Mutating an antibody against dethiobiotin synthetase

The starting design is an antibody Fv whose heavy and light chains sit against dethiobiotin synthetase from Cyanobacteriota.

Target sequence: MDFDTAHQFLLQQTLSSTDDQRETFIACLRRGKPPLPGQVTSLILALKVLDDGLKDEPVLDRTLLKALLVLIDDSTHLYRQGVAEGVFWPPLLADDLTRLRQSARTIMTGQTN

Starting design: VH: QVQLVQSGAEVKKPGSSVKVSCKASGYTISSYTIHWVRQAPGQGLEWIGWIYLLRDNTEYNEKFKGKATITADESTNTAYMELSSLRSEDTAVYYCARLSEGRALGYWGQGTLVTVSS VL: DIQMTQSPSTLSASVGDRVTITCRSSQSVTDAFGEKFLEWYQQKPGKAPKLLIYKASSLQSGVPARFSGSGSGTEFTLTISSLQPDDFATYYCFQSFSSPGTFGQGTKVEVK

Folding the sequences together gives this model.
């Protein structure tokens, strides 16, 4: 997965309209449904590719920041909302959201070795 | 003053179907999940599934897929569960329940006895 | 499916006794955010279940303070500190962590 593909995939899974993208990662969570098989794994991979490509960048694009905030804030909110409304999430979803949140935070903070 | 009132007891023959109703009052039925739970005579509780009308989402225990169909009608503030191809082992009390504060099943209907006999 | 096993299946007790019911799950019902998806219900013959405890240890409004819940991971306990006549009933644990939600087999608390 190259950088441009990872970037487009991240934006598609987090920022796309529900009308056109009913089965994206965030659309699934909004409907109280688990992400599709492979979505979380592909998002983790995409975030790794983006982190590597942005490691020395002093500024981040605003659209990228919106997508990262969806993974950090909106995904956790939708999970908790579903729990409060009686949704039975997959057992490992909370762990997956934590991994996505950590990866997104790493990109935003510009962590260096 | 949330209240769930279920339809009356039913006696059915094997192979037929039954539709149990659960009329809500004190809130709008689309705002919370409605769960269905059964209890066979002398047995424990068994979760069937739920509907969340606001999000157009329904989930079933795999054991009851093809047997139970859960629906709701916002205009009458009523949830329904239909059981198809009834057999004697479907004899049970069927409950509807709604979430309370803390996301647990704090509001229950009175139960509907469905008896399947030849 | 997550299996929920209660012990004991039946318990004979007298008014004033301390009663302890254990519920064990086949896997953790606590998520990575620390939320415990474990509830306790009381049921009397001919009646719908009544919620007692949610989130493993939170007491439902209107439930007497003699009821308490504890536990984490795979082992949970319902305690009645001093049994009252109104407490003779069947008690069920329930997990809502993973679909399908599952109940324990029940613990009947009956007069000694």
């Amino acid at each position: 997965m190259d950088f441009d593909t990872a970037h487009q995939f991240l934006l598609q899974q987090t920022l796309s309209s529900t009308d056109d993208q009913r089965e994206t990662f965030i659309a699934c969570l909004r409907r109280g449904k688990p992400p599709l098989p492979g979505q979380v794994t592909s998002l983790i991979l995409a975030l790794k590719v983006l982190d590597d490509g942005l490691k020395d960048e002093p500024v981040l694009d605003r659209t990228l920041l919106k997508a990262l905030l969806v993974l950090i804030d909106d995904s956790t909110h939708l999970y908790r909302q579903g729990v409060a409304e009686g949704v039975f999430w997959p057992p490992l979803l909370a762990d997956d959201l934590t991994r996505l949140r950590q990866s997104a935070r790493t990109i935003m903070t510009g962590q260096t070795n | 003053q949330v209240q769930l009132v279920q339809s009356g007891a039913e006696v059915k023959k094997p192979g037929s179907s039954v539709k149990v109703s659960c009329k809500a009052s004190g809130y709008t039925i689309s705002s919370y999940t409605i769960h269905w739970v059964r209890q066979a005579p002398g047995q424990g509780l068994e979760w069937i599934g739920w509907i969340y009308l606001l999000r157009d989402n329904t989930e079933y225990n795999e054991k009851f897929k093809g047997k139970a169909t859960i629906t709701a009608d916002e205009s009458t503030n009523t949830a329904y569960m239909e059981l198809s191809s009834l057999r004697s082992e479907d004899t049970a009390v069927y409950y509807c329940a709604r979430l309370s504060e803390g996301r647990a099943l704090g509001y229950w209907g009175q139960g509907t006895l469905v008896t399947v006999s030849s | 499916d997550i299996q929920m096993t209660q012990s004991p299946s039946t318990l004979s007790a007298s008014v004033g006794d301390r009663v302890t019911i254990t519920c064990r799950s086949s896997q953790s019902v606590t998520d990575a955010f620390g939320e415990k998806f474990l509830e306790w219900y009381q049921q009397k013959p001919g009646k719908a279940p009544k919620l007692l405890i949610y989130k493993a240890s939170s007491l439902q409004s209107g439930v007497p303070a003699r009821f308490s819940g504890s536990g984490s991971g795979t082992e949970f306990t319902l305690t009645i500190s001093s049994l009252q006549p109104d407490d003779f009933a069947t008690y069920y644990c329930f997990q809502s962590f993973s679909s399908p939600g599952t109940f324990g087999q029940g613990t009947k608390v009956e007069v000694k």

Numbering runs sequentially along each chain. Antibody residues are marked heavy or light, and all others belong to the target. Structures and binding changes alike come from a model's assessment of each variant, not from measurement.

The antibody surrounds a helix ending at Glu85 and the loop that follows. Heavy Tyr52 hydrogen-bonds to Glu85, heavy Arg55 forms a salt bridge with it, and heavy Arg103 reaches Val83 and Ala84. Both chains enclose Phe88, while light CDR-L1 covers Tyr79 and Ala94. Each design is compared with the working design, the best so far, which is initially this one.

Problem. What happens with heavy Tyr52His in CDR-H2 and heavy Arg103Ile in CDR-H3?

Solution. Predicted binding is about the same. Histidine keeps the hydrogen bond to Glu85, while isoleucine loses the bond to Val83's backbone and only grazes Ala84. New bonds from heavy Thr33 and heavy Arg55 to the target backbone may compensate. Neither mutation is kept.

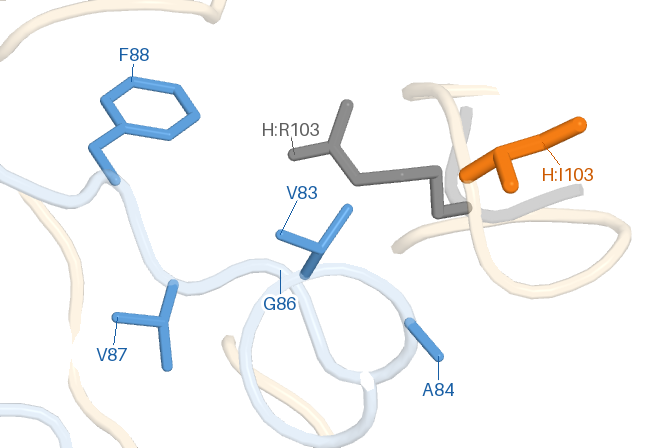
Heavy Arg103Ile beside Val83, Ala84 and Phe88, with the old side chain gray, the new one orange and target residues blue. These views use one predicted model apiece and draw its polar contacts as dashes; the discussion ignores those that don't recur across predictions.

Problem. How do light Glu35Ile in CDR-L1 and light Gly101Ala in CDR-L3 fare together?

Solution. The modelled interaction gets weaker, and the antibody cannot be placed reliably. The glutamate had no steady contact and the glycine only brushed Phe88, so the contacts offer little explanation. Both mutations are dropped.

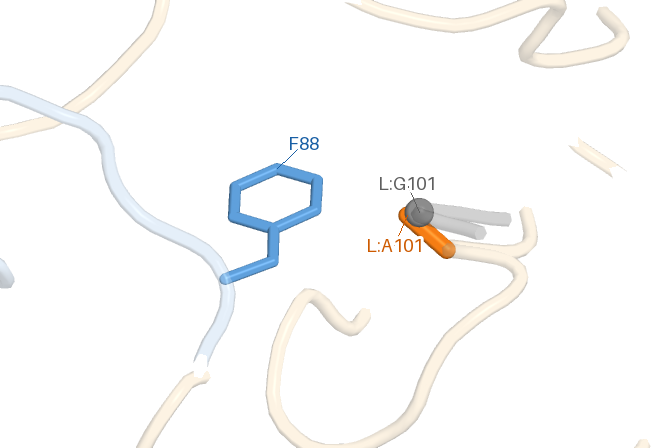
Light Gly101Ala beside Phe88.

Problem. What follows from heavy Leu54Asp in CDR-H2 with heavy Leu99Arg in CDR-H3?

Solution. Predicted binding hardly changes. Heavy position 54 makes no steady contact either way. At heavy 99, leucine rested against Glu85 and Gly86, whereas arginine hydrogen-bonds to the backbone of Ala84 and Glu85. Heavy Arg103 meanwhile leaves Val83 for Val87 and Phe88, so gains and losses may cancel. The working design stays.

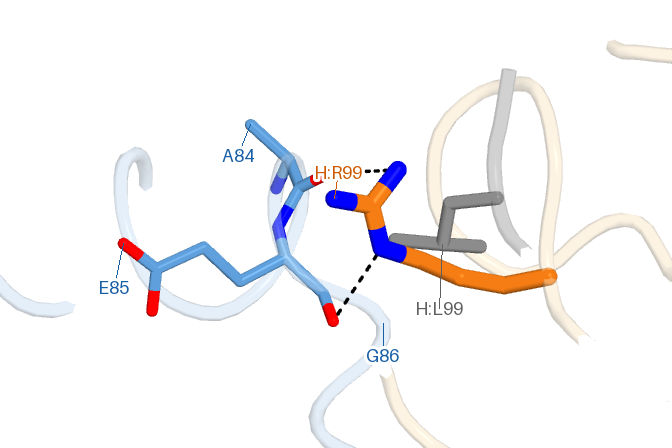
Heavy Leu99Arg beside Ala84, Glu85 and Gly86.

Problem. What does light Val29Ile do in CDR-L1?

Solution. This design is predicted to bind far better, and it becomes the working design. Neither side chain steadily touches the target, so direct contact cannot explain the gain. Isoleucine's extra carbon may fill space within the antibody and steady the loop that presents light Asp31 and light Phe33.

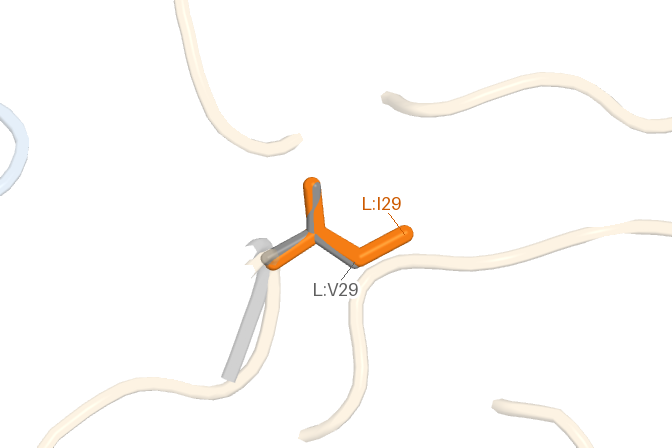
Light Val29Ile, with no target residue close enough to draw.

Problem. With light Ile29 in place, what does light Glu35Ile do alone?

Solution. Predicted binding is far weaker, and the mutation is discarded. Isoleucine gains only a glancing touch on Val83, and heavy Arg103 loses its bond to that residue's backbone. A few contacts gained elsewhere do not compensate. Although glutamate had no steady contact, its negative charge may suit the surroundings of Arg80.

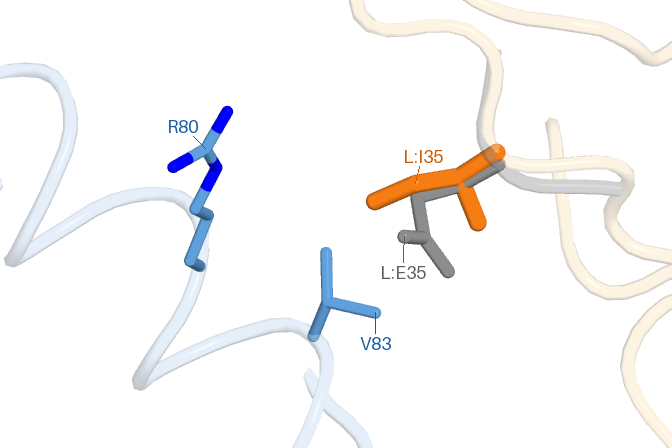
Light Glu35Ile beside Arg80 and Val83.

Problem. What is the effect of light Phe97Ser in CDR-L3?

Solution. The modelled interaction gets much weaker, with no dependable placement of the antibody. Phenylalanine lay against Pro91 in the target loop. Aromatic rings pair well with proline, and small, polar serine probably cannot replace that surface. The phenylalanine stays.

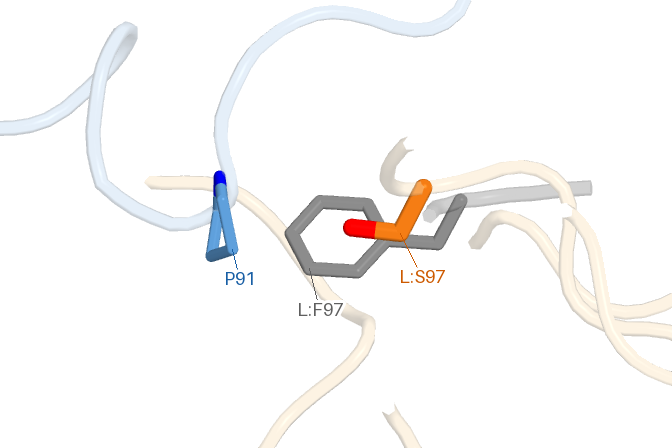
Light Phe97Ser beside Pro91.

Problem. How does heavy Glu59Val in CDR-H2 combine with light Asp31Pro in CDR-L1?

Solution. The pair is predicted to bind far worse, and the model settles on no clear arrangement. The glutamate only skimmed Phe88, but the aspartate hydrogen-bonded to Tyr79 and lay against it and Ala94. Proline's side chain cannot make that bond and constrains the backbone, making it a plausible but unproven cause. Neither is kept.

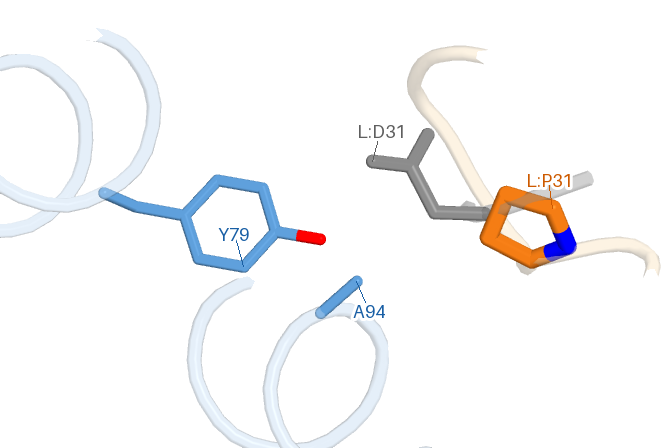
Light Asp31Pro beside Tyr79 and Ala94.

Problem. What comes of heavy Asn57Ala in CDR-H2 with heavy Arg103Trp?

Solution. Predicted binding is much weaker, and the antibody's position becomes uncertain. In the working design, the asparagine only grazes Gly32 and Lys33, while the arginine hydrogen-bonds to the backbone of Val83 and Val87. Rigid, bulky tryptophan may fit poorly there, though its effect is not isolated. The pair is set aside.

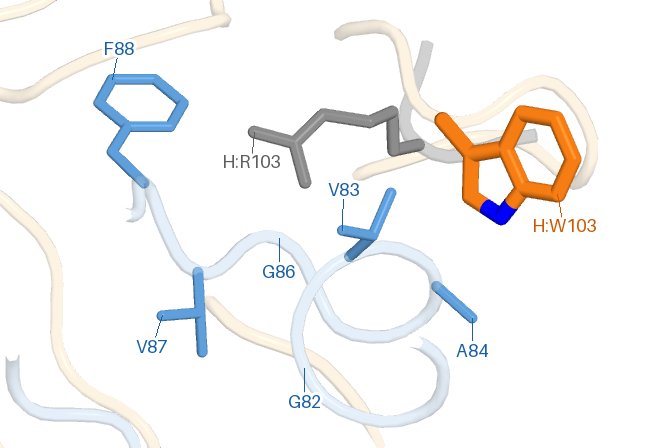
Heavy Arg103Trp beside Val83, Gly86 and Val87.

Problem. What about heavy Tyr52Ile with heavy Arg103Leu?

Solution. The modelled interaction gets far weaker, without a trustworthy bound structure, so both are dropped. The tyrosine ring lay against Glu85, and neither new side chain can hydrogen-bond. Isoleucine was tolerated at heavy 103 in an earlier pair, so losing arginine need not be the whole explanation.

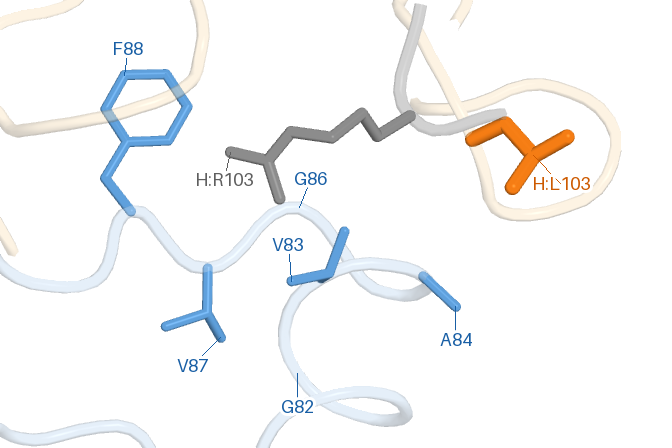
Heavy Arg103Leu beside Val83, Gly86 and Val87.

Problem. What results from light Asp31Asn together with light Ser96Arg in CDR-L3?

Solution. This design is predicted to bind much worse and is not kept. Asparagine retains the hydrogen bond to Tyr79 but loses close packing against it, and arginine touches Phe88 as serine did. Heavy Arg103 loses both its bonds to the target backbone. Added bulk or the shift toward positive charge could be responsible.

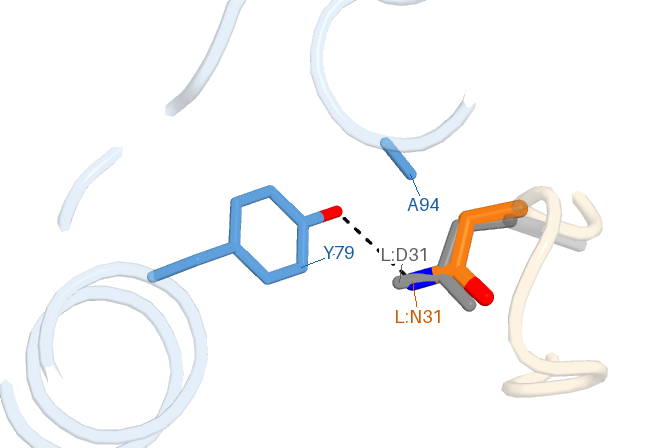
Light Asp31Asn beside Tyr79 and Ala94.

Problem. What does heavy Tyr52His do by itself?

Solution. Predicted binding is essentially unchanged. Tyrosine rested against Glu85, and histidine hydrogen-bonds to it instead. One polar aromatic ring seems able to stand in for another here, but the working design keeps tyrosine.

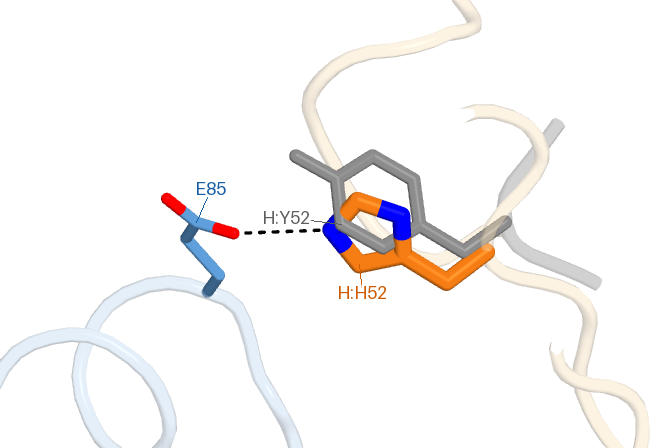
Heavy Tyr52His beside Glu85.

Problem. How does heavy Leu99Asn fare with light Gly101Ala?

Solution. The modelled interaction gets stronger, and both mutations enter the working design. Asparagine replaces leucine's nonpolar contact with a hydrogen bond to Glu85's backbone, which suits a helix end where carbonyls are often exposed. Alanine's methyl group turns a marginal touch on Phe88 into firm contact. Heavy Gly102 and heavy Asp56 gain backbone bonds to Ala84 and Lys33 respectively, while heavy Arg103 releases Val83. Neither mutation was tested alone, so the credit belongs to the pair.

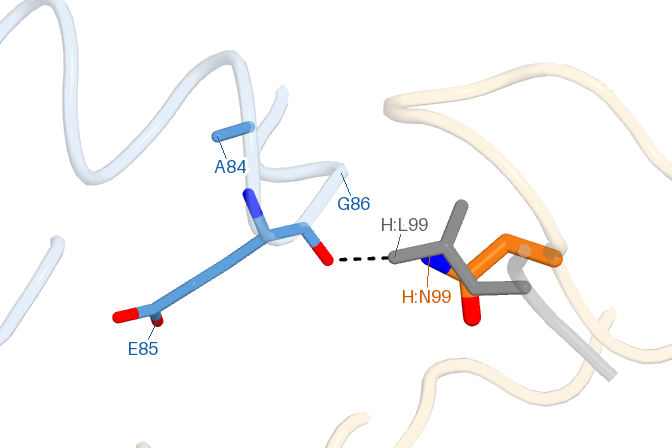
Heavy Leu99Asn beside Ala84, Glu85 and Gly86.

Problem. What happens with heavy Tyr52Trp and light Asp31Thr?

Solution. Predicted binding is far weaker. Tryptophan spreads over Glu85, Gly86 and Val87 but lacks the hydrogen bond that tyrosine makes to Glu85 in the current working design. Threonine keeps Ala94 and loses Tyr79. Either loss could matter, and neither mutation is carried forward.

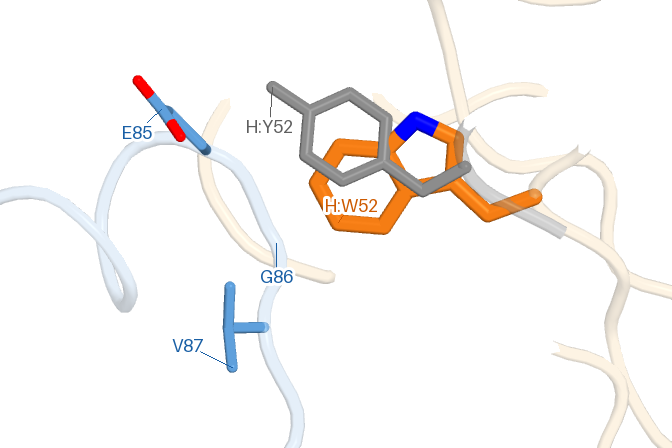
Heavy Tyr52Trp beside Glu85, Gly86 and Val87.

Problem. What does heavy Tyr52Asn do alone?

Solution. It is predicted to bind far worse, so tyrosine stays. The shorter asparagine scarcely reaches Glu85 and Val87, and the hydrogen bonds from heavy Asn99 to Glu85 and heavy Asp56 to Lys33 also disappear. Polarity alone appears insufficient without a ring's reach and surface.

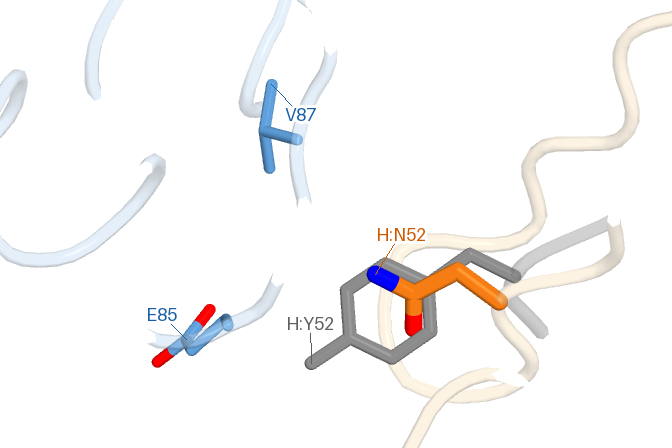
Heavy Tyr52Asn beside Glu85 and Val87.

The best design overall carries light Val29Ile, heavy Leu99Asn and light Gly101Ala. It is predicted to bind far better than the start, with moderate confidence in the modelled interface.

Final design: VH: QVQLVQSGAEVKKPGSSVKVSCKASGYTISSYTIHWVRQAPGQGLEWIGWIYLLRDNTEYNEKFKGKATITADESTNTAYMELSSLRSEDTAVYYCARNSEGRALGYWGQGTLVTVSS VL: DIQMTQSPSTLSASVGDRVTITCRSSQSITDAFGEKFLEWYQQKPGKAPKLLIYKASSLQSGVPARFSGSGSGTEFTLTISSLQPDDFATYYCFQSFSSPATFGQGTKVEVK

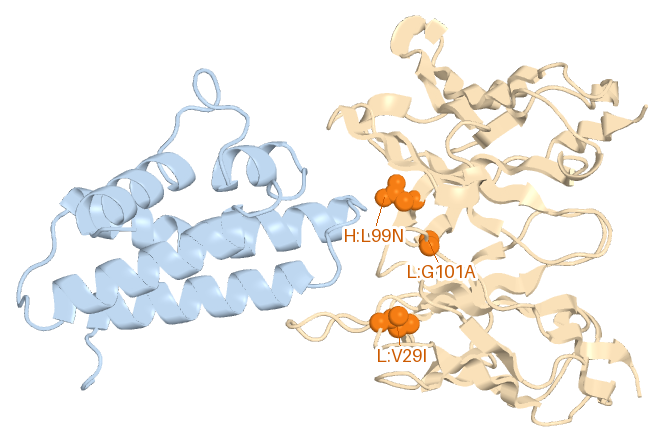
The final complex, with the target pale blue, the antibody pale orange and side chains that differ from the start as orange spheres.

On this target, the predictions favor polar partners at the helix end around Glu85: tyrosine at heavy 52 (histidine was comparable in an earlier working design), the salt bridge from heavy Arg55, and a backbone hydrogen bond from heavy Asn99. The adjoining loop suits largely nonpolar contacts, with heavy Trp50 on Val87 and Phe88, small light Ala101 on Phe88, and aromatic light Phe97 on Pro91. In CDR-L1, the predictions favor isoleucine at light 29, apparently as internal support, and glutamate at light 35, with light Asp31 and light Phe33 covering Tyr79 and Ala94.

They disfavor asparagine at heavy 52, serine at light 97 and isoleucine at light 35, each tested alone. Replacing light Asp31, or putting tryptophan or leucine at heavy 103, also accompanies much weaker predicted binding, though those mutations were only tried in pairs.